# Mutating an antibody Fv against a Halomonas DUF305 protein

The target, a DUF305 domain-containing protein from Halomonas (possibly a single domain of it): MPTYTGDPDVDFAQGMIPHHEGAIAMAEIVLAHGEDDEIRQLAEDIIAAQESEIAFLKGWLKRHGY

The starting Fv, with heavy and light variable domains: VH: EVQLVESGGGLVQPGGSLRLSCAASEFTLSKYLMSWVRQAPGKGLEWVSVILINGSTDYADSVKGRFTISRDSSKNTLYLQMNSLRAEDTAVYYCARTSQYLELHYWGQGTLVTVSS VL: DIQMTQPPSPLFASVGDRVTITCRASQSISNALAWYQQKPGKAPKLLIYKASSLGSGVPSRFSGSGSETEFTLTISSLQPDDFATYYCQQLDDIPYTFGQGTKVEIK

Structure prediction before any mutation:
């Protein structure tokens, strides 16, 4: 059961991390099984962008006591 | 092929400053996390700093407040501004880029910084 | 900060040996661990990412295992090219700390 703090900034940061992890997992399926070069490149770009955003969100949460 | 070339190392006195450069080729530098990692002579690897895709930066405690990581998109170049240098900052400094994940897949050959009176 | 501990250096081995190098994290890092190989005068080279995934162009005699706090790099049959220093790095939370390194030397 998800637990929200009631702070929309914290709730966004905490909720977006697993959302990004799910998007990375979808992109990884394309890299493992997909055949189209353009979609494969997009999947790689998505992984890179979302890994960076996860790192940012973790850092933000840490600085704010979470 | 992805290449990273560091420059700007040298001999500097304690309290001095240096700016390191890392020229990137075959990729757009701002699309990836970029890091500085250093290695003192005969010692292990030490993470120094990162710049995230959105431009947010972070630093090891040992350099926080003295070092600044930055990038220039027009020159596709990463920088490390090092101020108030100390003897313990003596090291080979590597710039490194992630793959699509966080691990450091691409490394330059390093540039030596020696801080000595 | 997350501390990464590797066994004391050096680790002595002979060509053909199965070599294991361990890395312990001070807290759970899930699978966010990379292994690097470094030879004198050279930049580190990525071997393993996400604890067990083989890096591009890395010989299959290298493998990684473990999760949470305990991780192992294995070289199934040591080759002359494998005498080097090996570092683990956690990538779960900034600062992305390295272990102190384990040097594999000829016995």
């Amino acid at each position: 059961m998800p637990t929200y703090t009631g702070d929309p900034d914290v709730d966004f940061a905490q909720g977006m991390i697993p959302h990004h992890e799910g998007a990375i997992a979808m992109a990884e399926i394309v890299l493992a099984h997909g055949e189209d070069d353009e979609i494969r490149q997009l999947a790689e770009d998505i992984i890179a962008a979302q890994e960076s955003e996860i790192a940012f969100l973790k850092g933000w949460l840490k600085r704010h006591g979470y | 092929e992805v290449q990273l070339v560091e420059s700007g190392g040298g001999l500097v006195q304690p309290g001095g400053s240096l700016r390191l450069s890392c020229a990137a080729s075959e990729f757009t530098l701002s699309k990836y996390l970029m890091s500085w990692v250093r290695q003192a002579p005969g010692k292990g690897l030490e993470w120094v700093s990162v710049i995230l895709i959105n431009g947010s930066t972070d630093y090891a405690d040992s350099v926080k407040g003295r070092f600044t990581i930055s990038r220039d998109s027009s020159k596709n170049t990463l920088y490390l501004q090092m101020n108030s240098l100390r003897a313990e900052d003596t090291a080979v400094y590597y710039c490194a880029r992630t793959s699509q994940y966080l691990e450091l897949h691409y490394w330059g050959q390093g540039t030596l910084v020696t801080v000595s009176s | 900060d997350i501390q990464m501990t590797q066994p004391p250096s050096p680790l002595f081995a002979s060509v053909g040996d199965r070599v294991t190098i361990t890395c312990r994290a001070s807290q759970s890092i899930s699978n966010a661990l990379a292994w690097y190989q470094q030879k004198p005068g050279k930049a580190p080279k990525l071997l393993i990412y996400k604890a067990s995934s083989l890096g591009s162009g890395v010989p299959s005699r290298f493998s990684g295992s473990g999760s949470e706090t305990e991780f192992t790099l294995t070289i199934s049959s040591l080759q002359p090219d494998d005498f080097a220093t090996y570092y683990c790095q956690q990538l779960d939370d900034i600062p992305y700390t390295f272990g102190q390194g384990t040097k594999v030397e000829i016995k």

The site is a helical surface. Heavy CDR-H2 lies against target Ser52, Ala55 and Phe56, and CDR-H3 meets target Glu28, Ile47, Ala48 and Glu51. The light chain forms salt bridges with target Glu28, Lys58 and Lys62.

Antibody residues are labelled heavy or light and numbered sequentially along each chain. All structures and binding outcomes here are computational predictions, not measurements. Each mutant is compared with the reference, the best design so far, which is initially the starting Fv.

## Heavy Leu102Pro and light Asp92Gln

Heavy Leu102 rests against target Glu51, while light Asp92 holds target Lys58 through a salt bridge and a backbone hydrogen bond. Mutating both gives a large predicted loss. The mutant cannot be placed reliably. Proline may distort CDR-H3, and glutamine lacks the charge for a salt bridge.

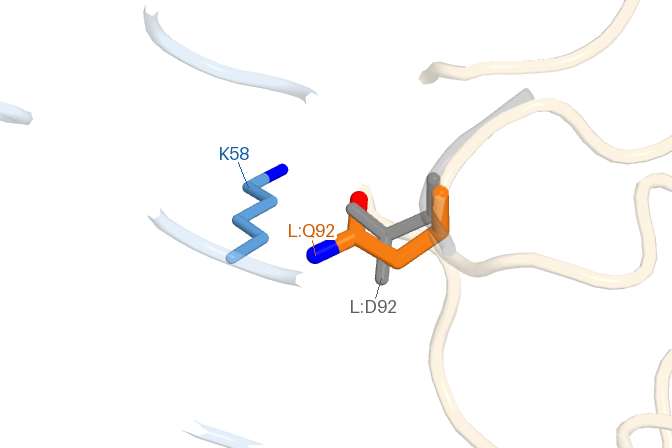
Light Asp92Gln near target Lys58, overlaid on the reference pose, with the old side chain gray, the new orange and the target blue. These views use one predicted model apiece and draw its polar contacts as dashes; the discussion ignores those that don't recur across predictions.

## Heavy Ser56Lys and light Asp92Gln

Heavy Ser56, which touches target Phe56, becomes lysine, and light Asp92, the partner of target Lys58, again becomes glutamine. Predicted binding is much weaker. No dependable complex emerges. Suspicion falls on the repeated light mutation, although it has not been isolated.

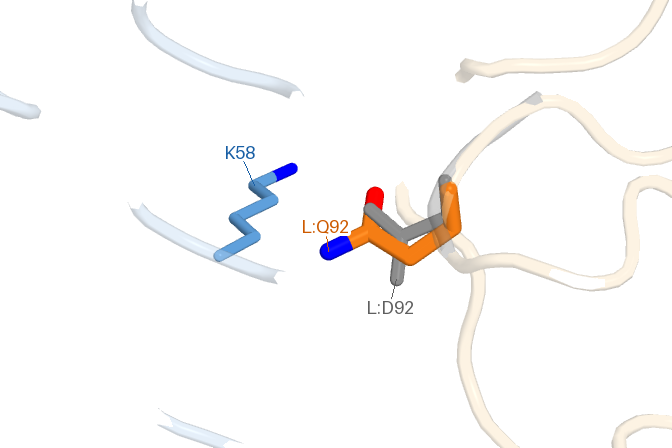
Light Asp92Gln beside target Lys58, superposed on the reference pose.

## Heavy Leu52Ile and Ile53Glu

Heavy Leu52 covers target Ala55 and Phe56, and heavy Ile53 meets target Ser52 through packing and a backbone hydrogen bond. The calculation strongly disfavors this pair and leaves the binding mode uncertain. Altered branching or the added charge may spoil a largely nonpolar fit.

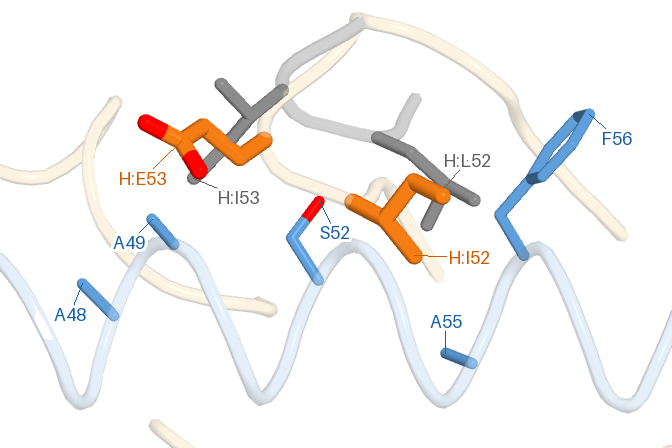
Heavy Leu52Ile and Ile53Glu with target Ser52, Ala55 and Phe56.

## Heavy Gln100Arg and light Asp92Tyr

Heavy Gln100 lies against target Ile47 and Ala48, bonding backbone to backbone with the latter, and light Asp92 pairs with target Lys58. Predicted affinity decreases sharply. With no trustworthy pose, neither mutation can be singled out, though tyrosine cannot preserve the salt bridge.

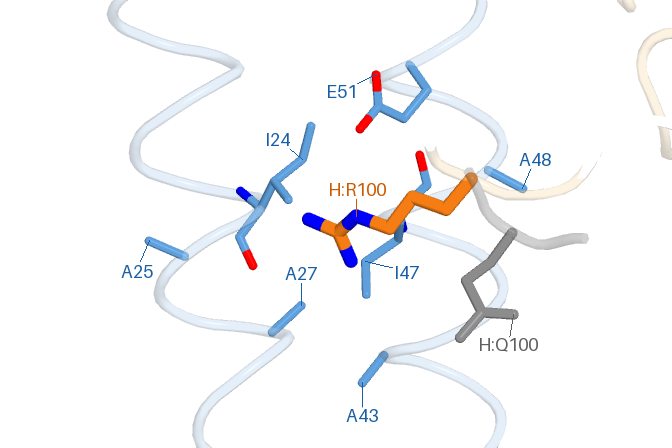
Heavy Gln100Arg on the reference pose, near target Ile47, Ala48 and Glu51.

## Heavy Leu52Phe and Asp58Ala

Heavy Leu52 contacts target Ala55 and Phe56, whereas heavy Asp58 has no persistent partner. The result is a predicted loss. Phenylalanine keeps both contacts and some packing appears elsewhere, but light Asp92 loses its backbone hydrogen bond to target Lys58. The larger ring may shift how the Fv sits.

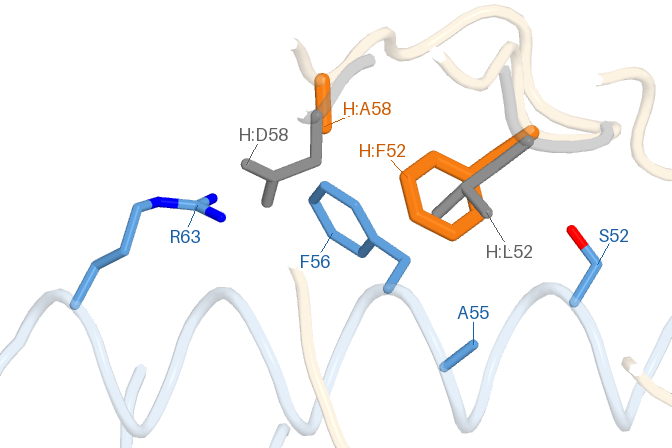
Heavy Leu52Phe and Asp58Ala with target Ala55, Phe56 and Arg63.

## Heavy Tyr101Lys and light Pro95Gln

Heavy Tyr101 hydrogen-bonds to target Glu28 and nestles against target Glu28, Ile47 and Glu51. Light Pro95 only grazes target Lys62. Replacing them makes predicted binding far weaker, with no well-defined complex. Lost ring packing or a loosened CDR-L3 could be responsible.

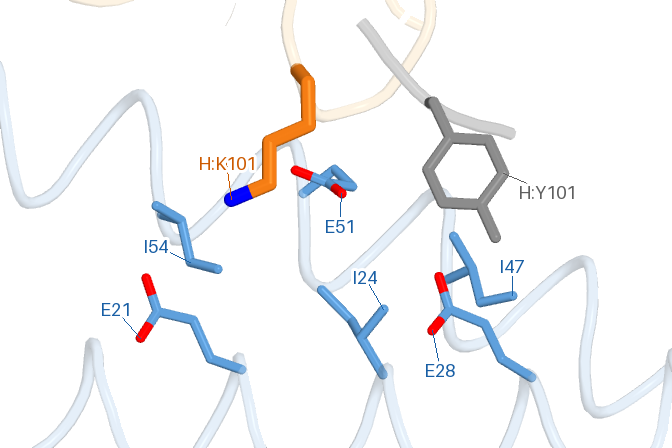
Heavy Tyr101Lys on the reference pose, among target Glu28, Ile47 and Glu51.

## Heavy Ser56Arg and Gln100Ile

Heavy Ser56 adjoins target Phe56, and heavy Gln100 adjoins target Ile47 and Ala48. A large predicted loss follows their replacement. The pose is too uncertain to interpret, but arginine may be too bulky for the serine's place.

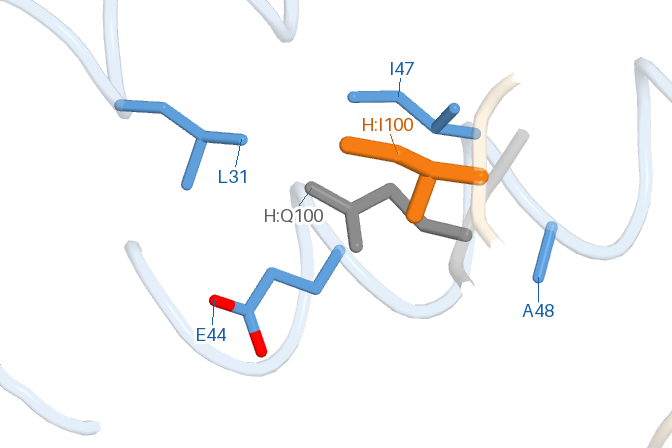
Heavy Gln100Ile on the reference pose, near target Glu44, Ile47 and Ala48.

## Heavy Leu102Arg and light Asp92Tyr

These mutations alter the heavy leucine beside target Glu51 and the light aspartate bridging to target Lys58. The mutant is strongly disfavored by the calculation and finds no reliable placement. Every mutant lacking light Asp92 has so far behaved this way, so the heavy mutations accompanying it need not be harmful themselves.

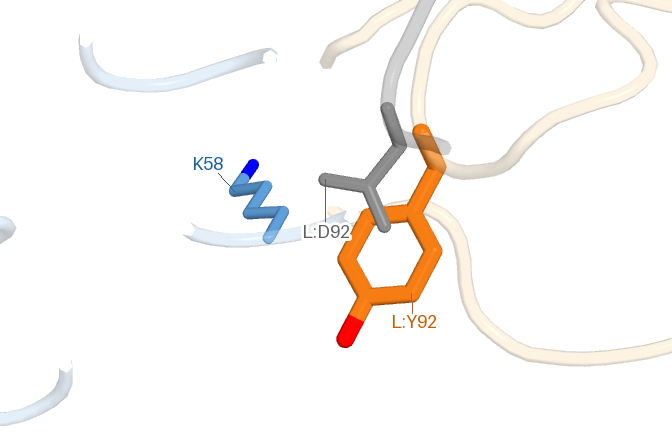
Light Asp92Tyr on the reference pose, beside target Lys58.

## Heavy Tyr101Leu and Leu104Arg

Heavy Tyr101 spans target Glu28, Ile47 and Glu51, while heavy Leu104 makes no lasting contact. Predicted affinity increases, and this mutant becomes the reference.

Heavy Leu101 packs against target Ile24 and Ile47, and heavy Arg104 brushes target Glu44. Neighboring contacts rearrange: heavy Ser99 and the backbone of heavy Gln100 hydrogen-bond to target Glu51, heavy Gln100 leaves target Ile47, and heavy Leu102 exchanges target Glu51 for Glu44. The gain may reflect these new bonds or added positive charge near an acidic surface.

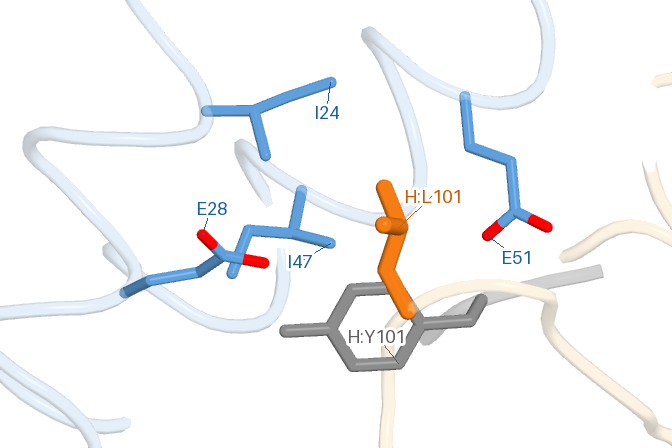
Heavy Tyr101Leu with target Ile24, Glu28, Ile47 and Glu51.

## Heavy Leu102Ile and light Asp92Gly

Heavy Leu102 now touches target Glu44 and Ile47, and light Asp92 still pairs with target Lys58. Predicted binding is weaker for the mutant. Isoleucine retains the packing and glycine the backbone hydrogen bond, leaving the missing salt bridge as the likeliest cause.

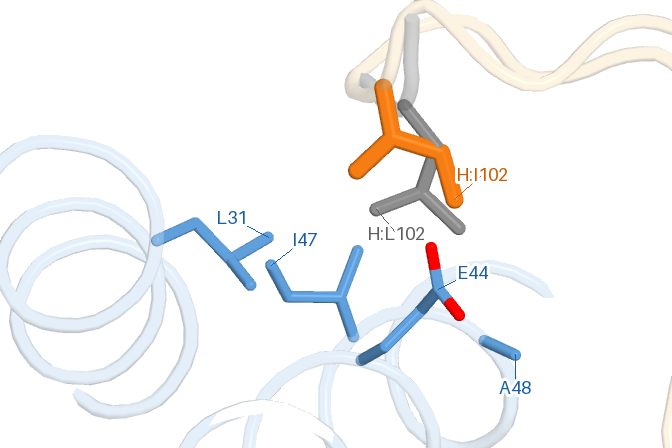
Heavy Leu102Ile with target Leu31, Glu44 and Ile47.

## Light Ile94Val and Tyr96Val

Light Ile94 makes a backbone hydrogen bond to target Lys62, and light Tyr96 skims target Ala55. Shrinking both brings a predicted loss. The bond and the glancing contact disappear, suggesting that these side chains help position CDR-L3.

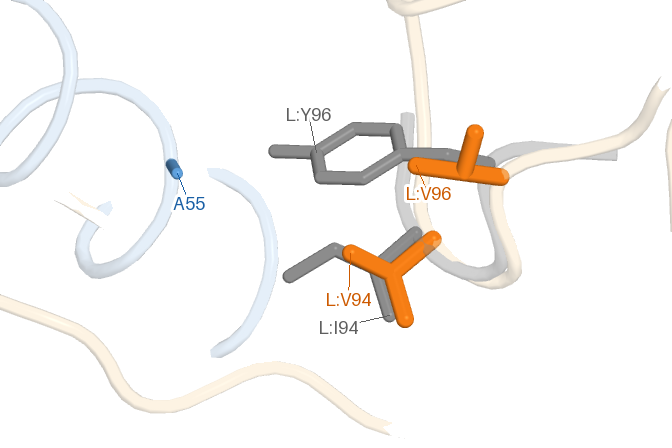
Light Ile94Val and Tyr96Val with target Ala55.

## Heavy Gln100Arg and Leu102Arg

Heavy Gln100 bonds through its backbone to target Glu51, and heavy Leu102 lies on target Glu44 and Ile47. The calculation favors the two arginines, and both enter the reference.

Heavy Arg100 keeps the backbone bond and adds a salt bridge to target Glu21. Heavy Arg102 bridges to target Glu44 while still touching Ile47, as suits a side chain with a nonpolar stem and charged tip. Each appeared earlier in a large predicted loss, but alongside light Asp92Tyr and in a different loop sequence.

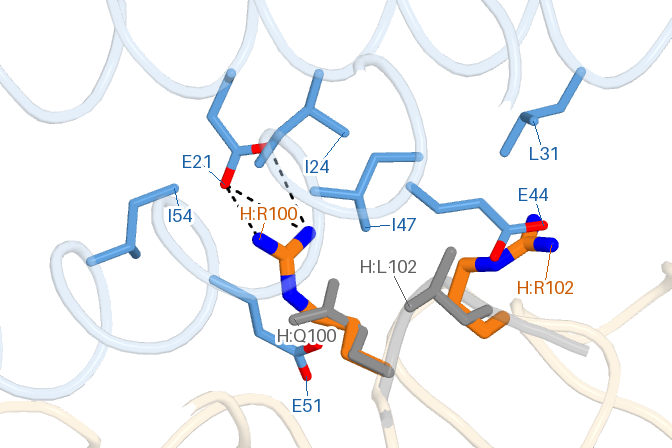
Heavy Gln100Arg and Leu102Arg with target Glu21, Glu44, Ile47 and Glu51.

## Heavy Ser56Gln and Arg102Lys

Heavy Ser56 sits against target Phe56, and heavy Arg102 engages target Glu44 and Ile47. Predicted affinity falls steeply, although both replacements keep those contacts. Elsewhere, heavy Leu101 leaves target Ile47, heavy Arg100 approaches the like-charged target Lys58, and heavy Arg104 gains a bridge to target Glu44. These mixed changes do not explain so large an effect.

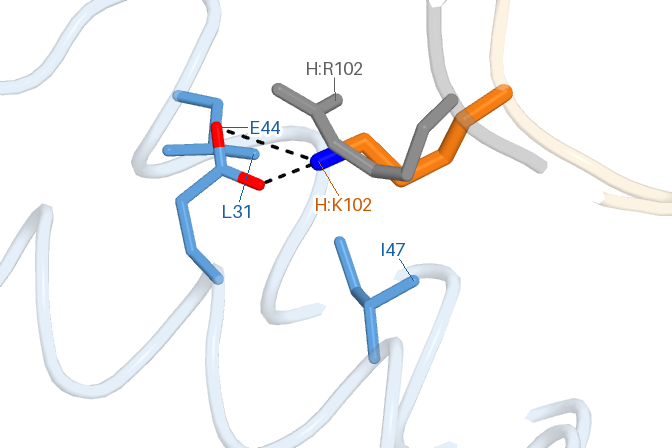
Heavy Arg102Lys with target Leu31, Glu44 and Ile47.

## Heavy Leu101Tyr and Glu103Lys

Heavy Leu101, against target Ile24, Ile47 and Glu51, reverts to tyrosine, and heavy Glu103, without a stable contact, reverses charge. This yields a predicted gain, and both mutations are carried forward.

Tyrosine extends the packing to target Glu28, although heavy Arg100 loses its bridge to target Glu21 and nears target Lys58. Heavy Lys103 also has no stable partner. The broader ring, longer-range attraction to the acidic site, or both may account for the gain.

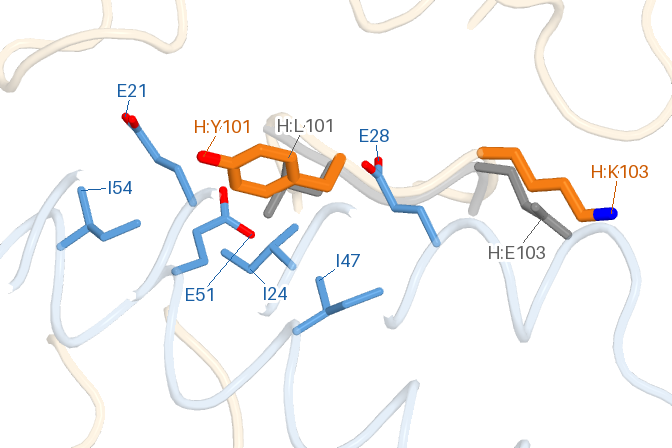
Heavy Leu101Tyr and Glu103Lys with target Ile24, Glu28, Ile47 and Glu51.

## Heavy Tyr101Arg and Arg102Thr

In this reference, heavy Tyr101 covers target Ile24, Glu28, Ile47 and Glu51, and heavy Arg102 touches target Ile47. Predicted binding weakens on mutation.

Heavy Arg101 bridges to target Glu21 and Glu28 but leaves Ile47, which heavy Thr102 still touches. Heavy Arg100 and Arg104 also gain salt bridges. Exposed ion pairs compete with water and may not repay the loss of aromatic packing.

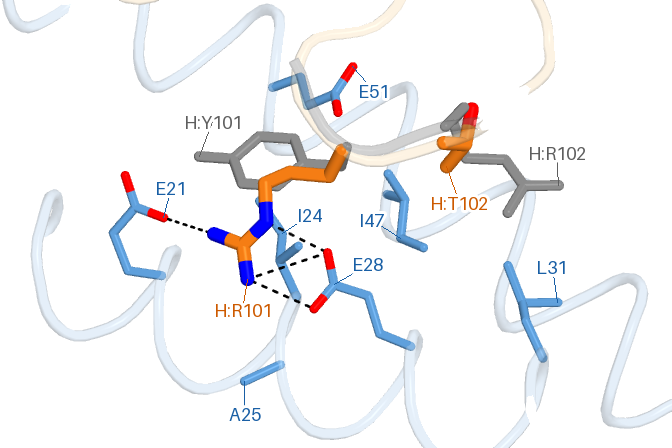
Heavy Tyr101Arg and Arg102Thr with target Glu21, Glu28 and Ile47.

## Heavy Arg100Gln and Arg102Leu

Heavy Arg100, bonded to target Glu51 and close to target Lys58, reverts together with heavy Arg102, which rests on target Ile47. Predicted affinity is essentially unchanged, so the reference stays.

Glutamine keeps the backbone bond without the charge repulsion, and leucine covers target Glu44 and Ile47. Heavy Arg97 gains a bridge to target Glu44, while heavy Tyr101 slips off target Glu28. The arginine pair appears dispensable in this background.

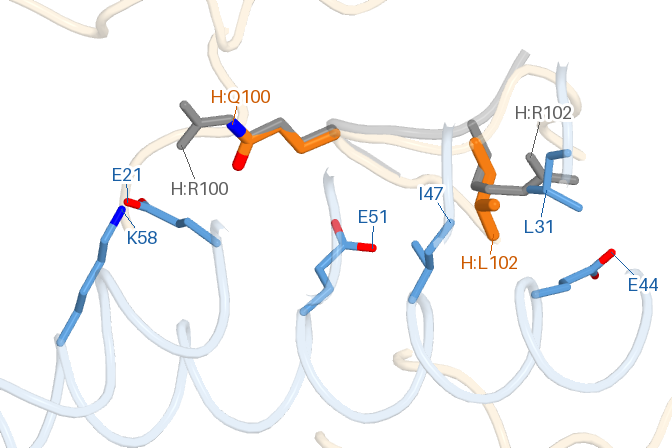
Heavy Arg100Gln and Arg102Leu with target Glu44, Ile47, Glu51 and Lys58.

## Heavy Leu33Glu and Asn54Trp

Heavy Leu33 and Asn54 make only glancing contact with target Ala55 and Phe56, respectively. The calculation disfavors their replacement. Tryptophan packs against target Ser52 and Glu53, but the new glutamate lies near target Glu51, where repulsion probably outweighs that packing.

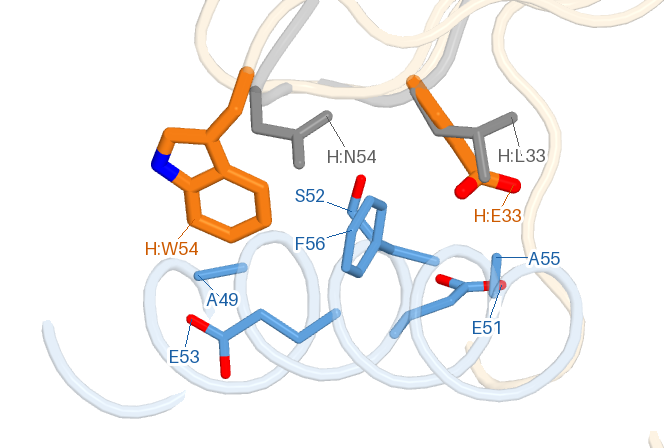
Heavy Leu33Glu and Asn54Trp with target Glu51, Ser52 and Glu53.

## The final design and the target's preferences

The best design carries heavy Gln100Arg, Leu102Arg, Glu103Lys and Leu104Arg, and its predicted binding is far stronger than that of the starting Fv.

Its sequence: VH: EVQLVESGGGLVQPGGSLRLSCAASEFTLSKYLMSWVRQAPGKGLEWVSVILINGSTDYADSVKGRFTISRDSSKNTLYLQMNSLRAEDTAVYYCARTSRYRKRHYWGQGTLVTVSS VL: DIQMTQPPSPLFASVGDRVTITCRASQSISNALAWYQQKPGKAPKLLIYKASSLGSGVPSRFSGSGSETEFTLTISSLQPDDFATYYCQQLDDIPYTFGQGTKVEIK

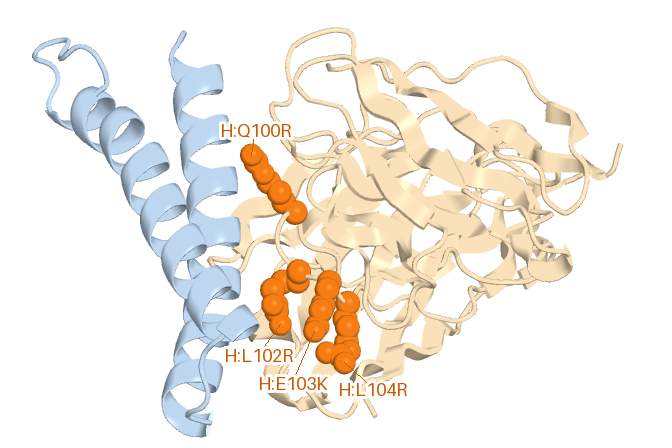
The final complex, with the target pale blue, the Fv pale orange and the mutated side chains as orange spheres.

The predictions favor a more positive CDR-H3 against this glutamate-rich surface. The mutant that ties with the final design differs from the start only by heavy Lys103 and Arg104, so that pair suffices for the predicted gain despite little direct contact. With it in place, heavy 100 and 102 accept either two arginines or glutamine and leucine. Tyrosine at heavy 101 supplies broad packing, while heavy Ser99 and the backbone of heavy 100 hold target Glu51.

Elsewhere the predictions favor the starting residues, although the evidence comes from paired mutations. Aliphatic heavy Leu52 and Ile53 and small heavy Ser56 fit around target Ser52, Ala55 and Phe56. Acidic light Asp92 and Asp93 meet target Lys58 and Lys62, supported by the backbone of light Ile94, and light Lys50 pairs with target Glu28. The calculations argue against neutralizing light Asp92, enlarging heavy Ser56, trimming CDR-L3 side chains, placing an acid beside target Glu51, or trading the ring at heavy 101 for a charge.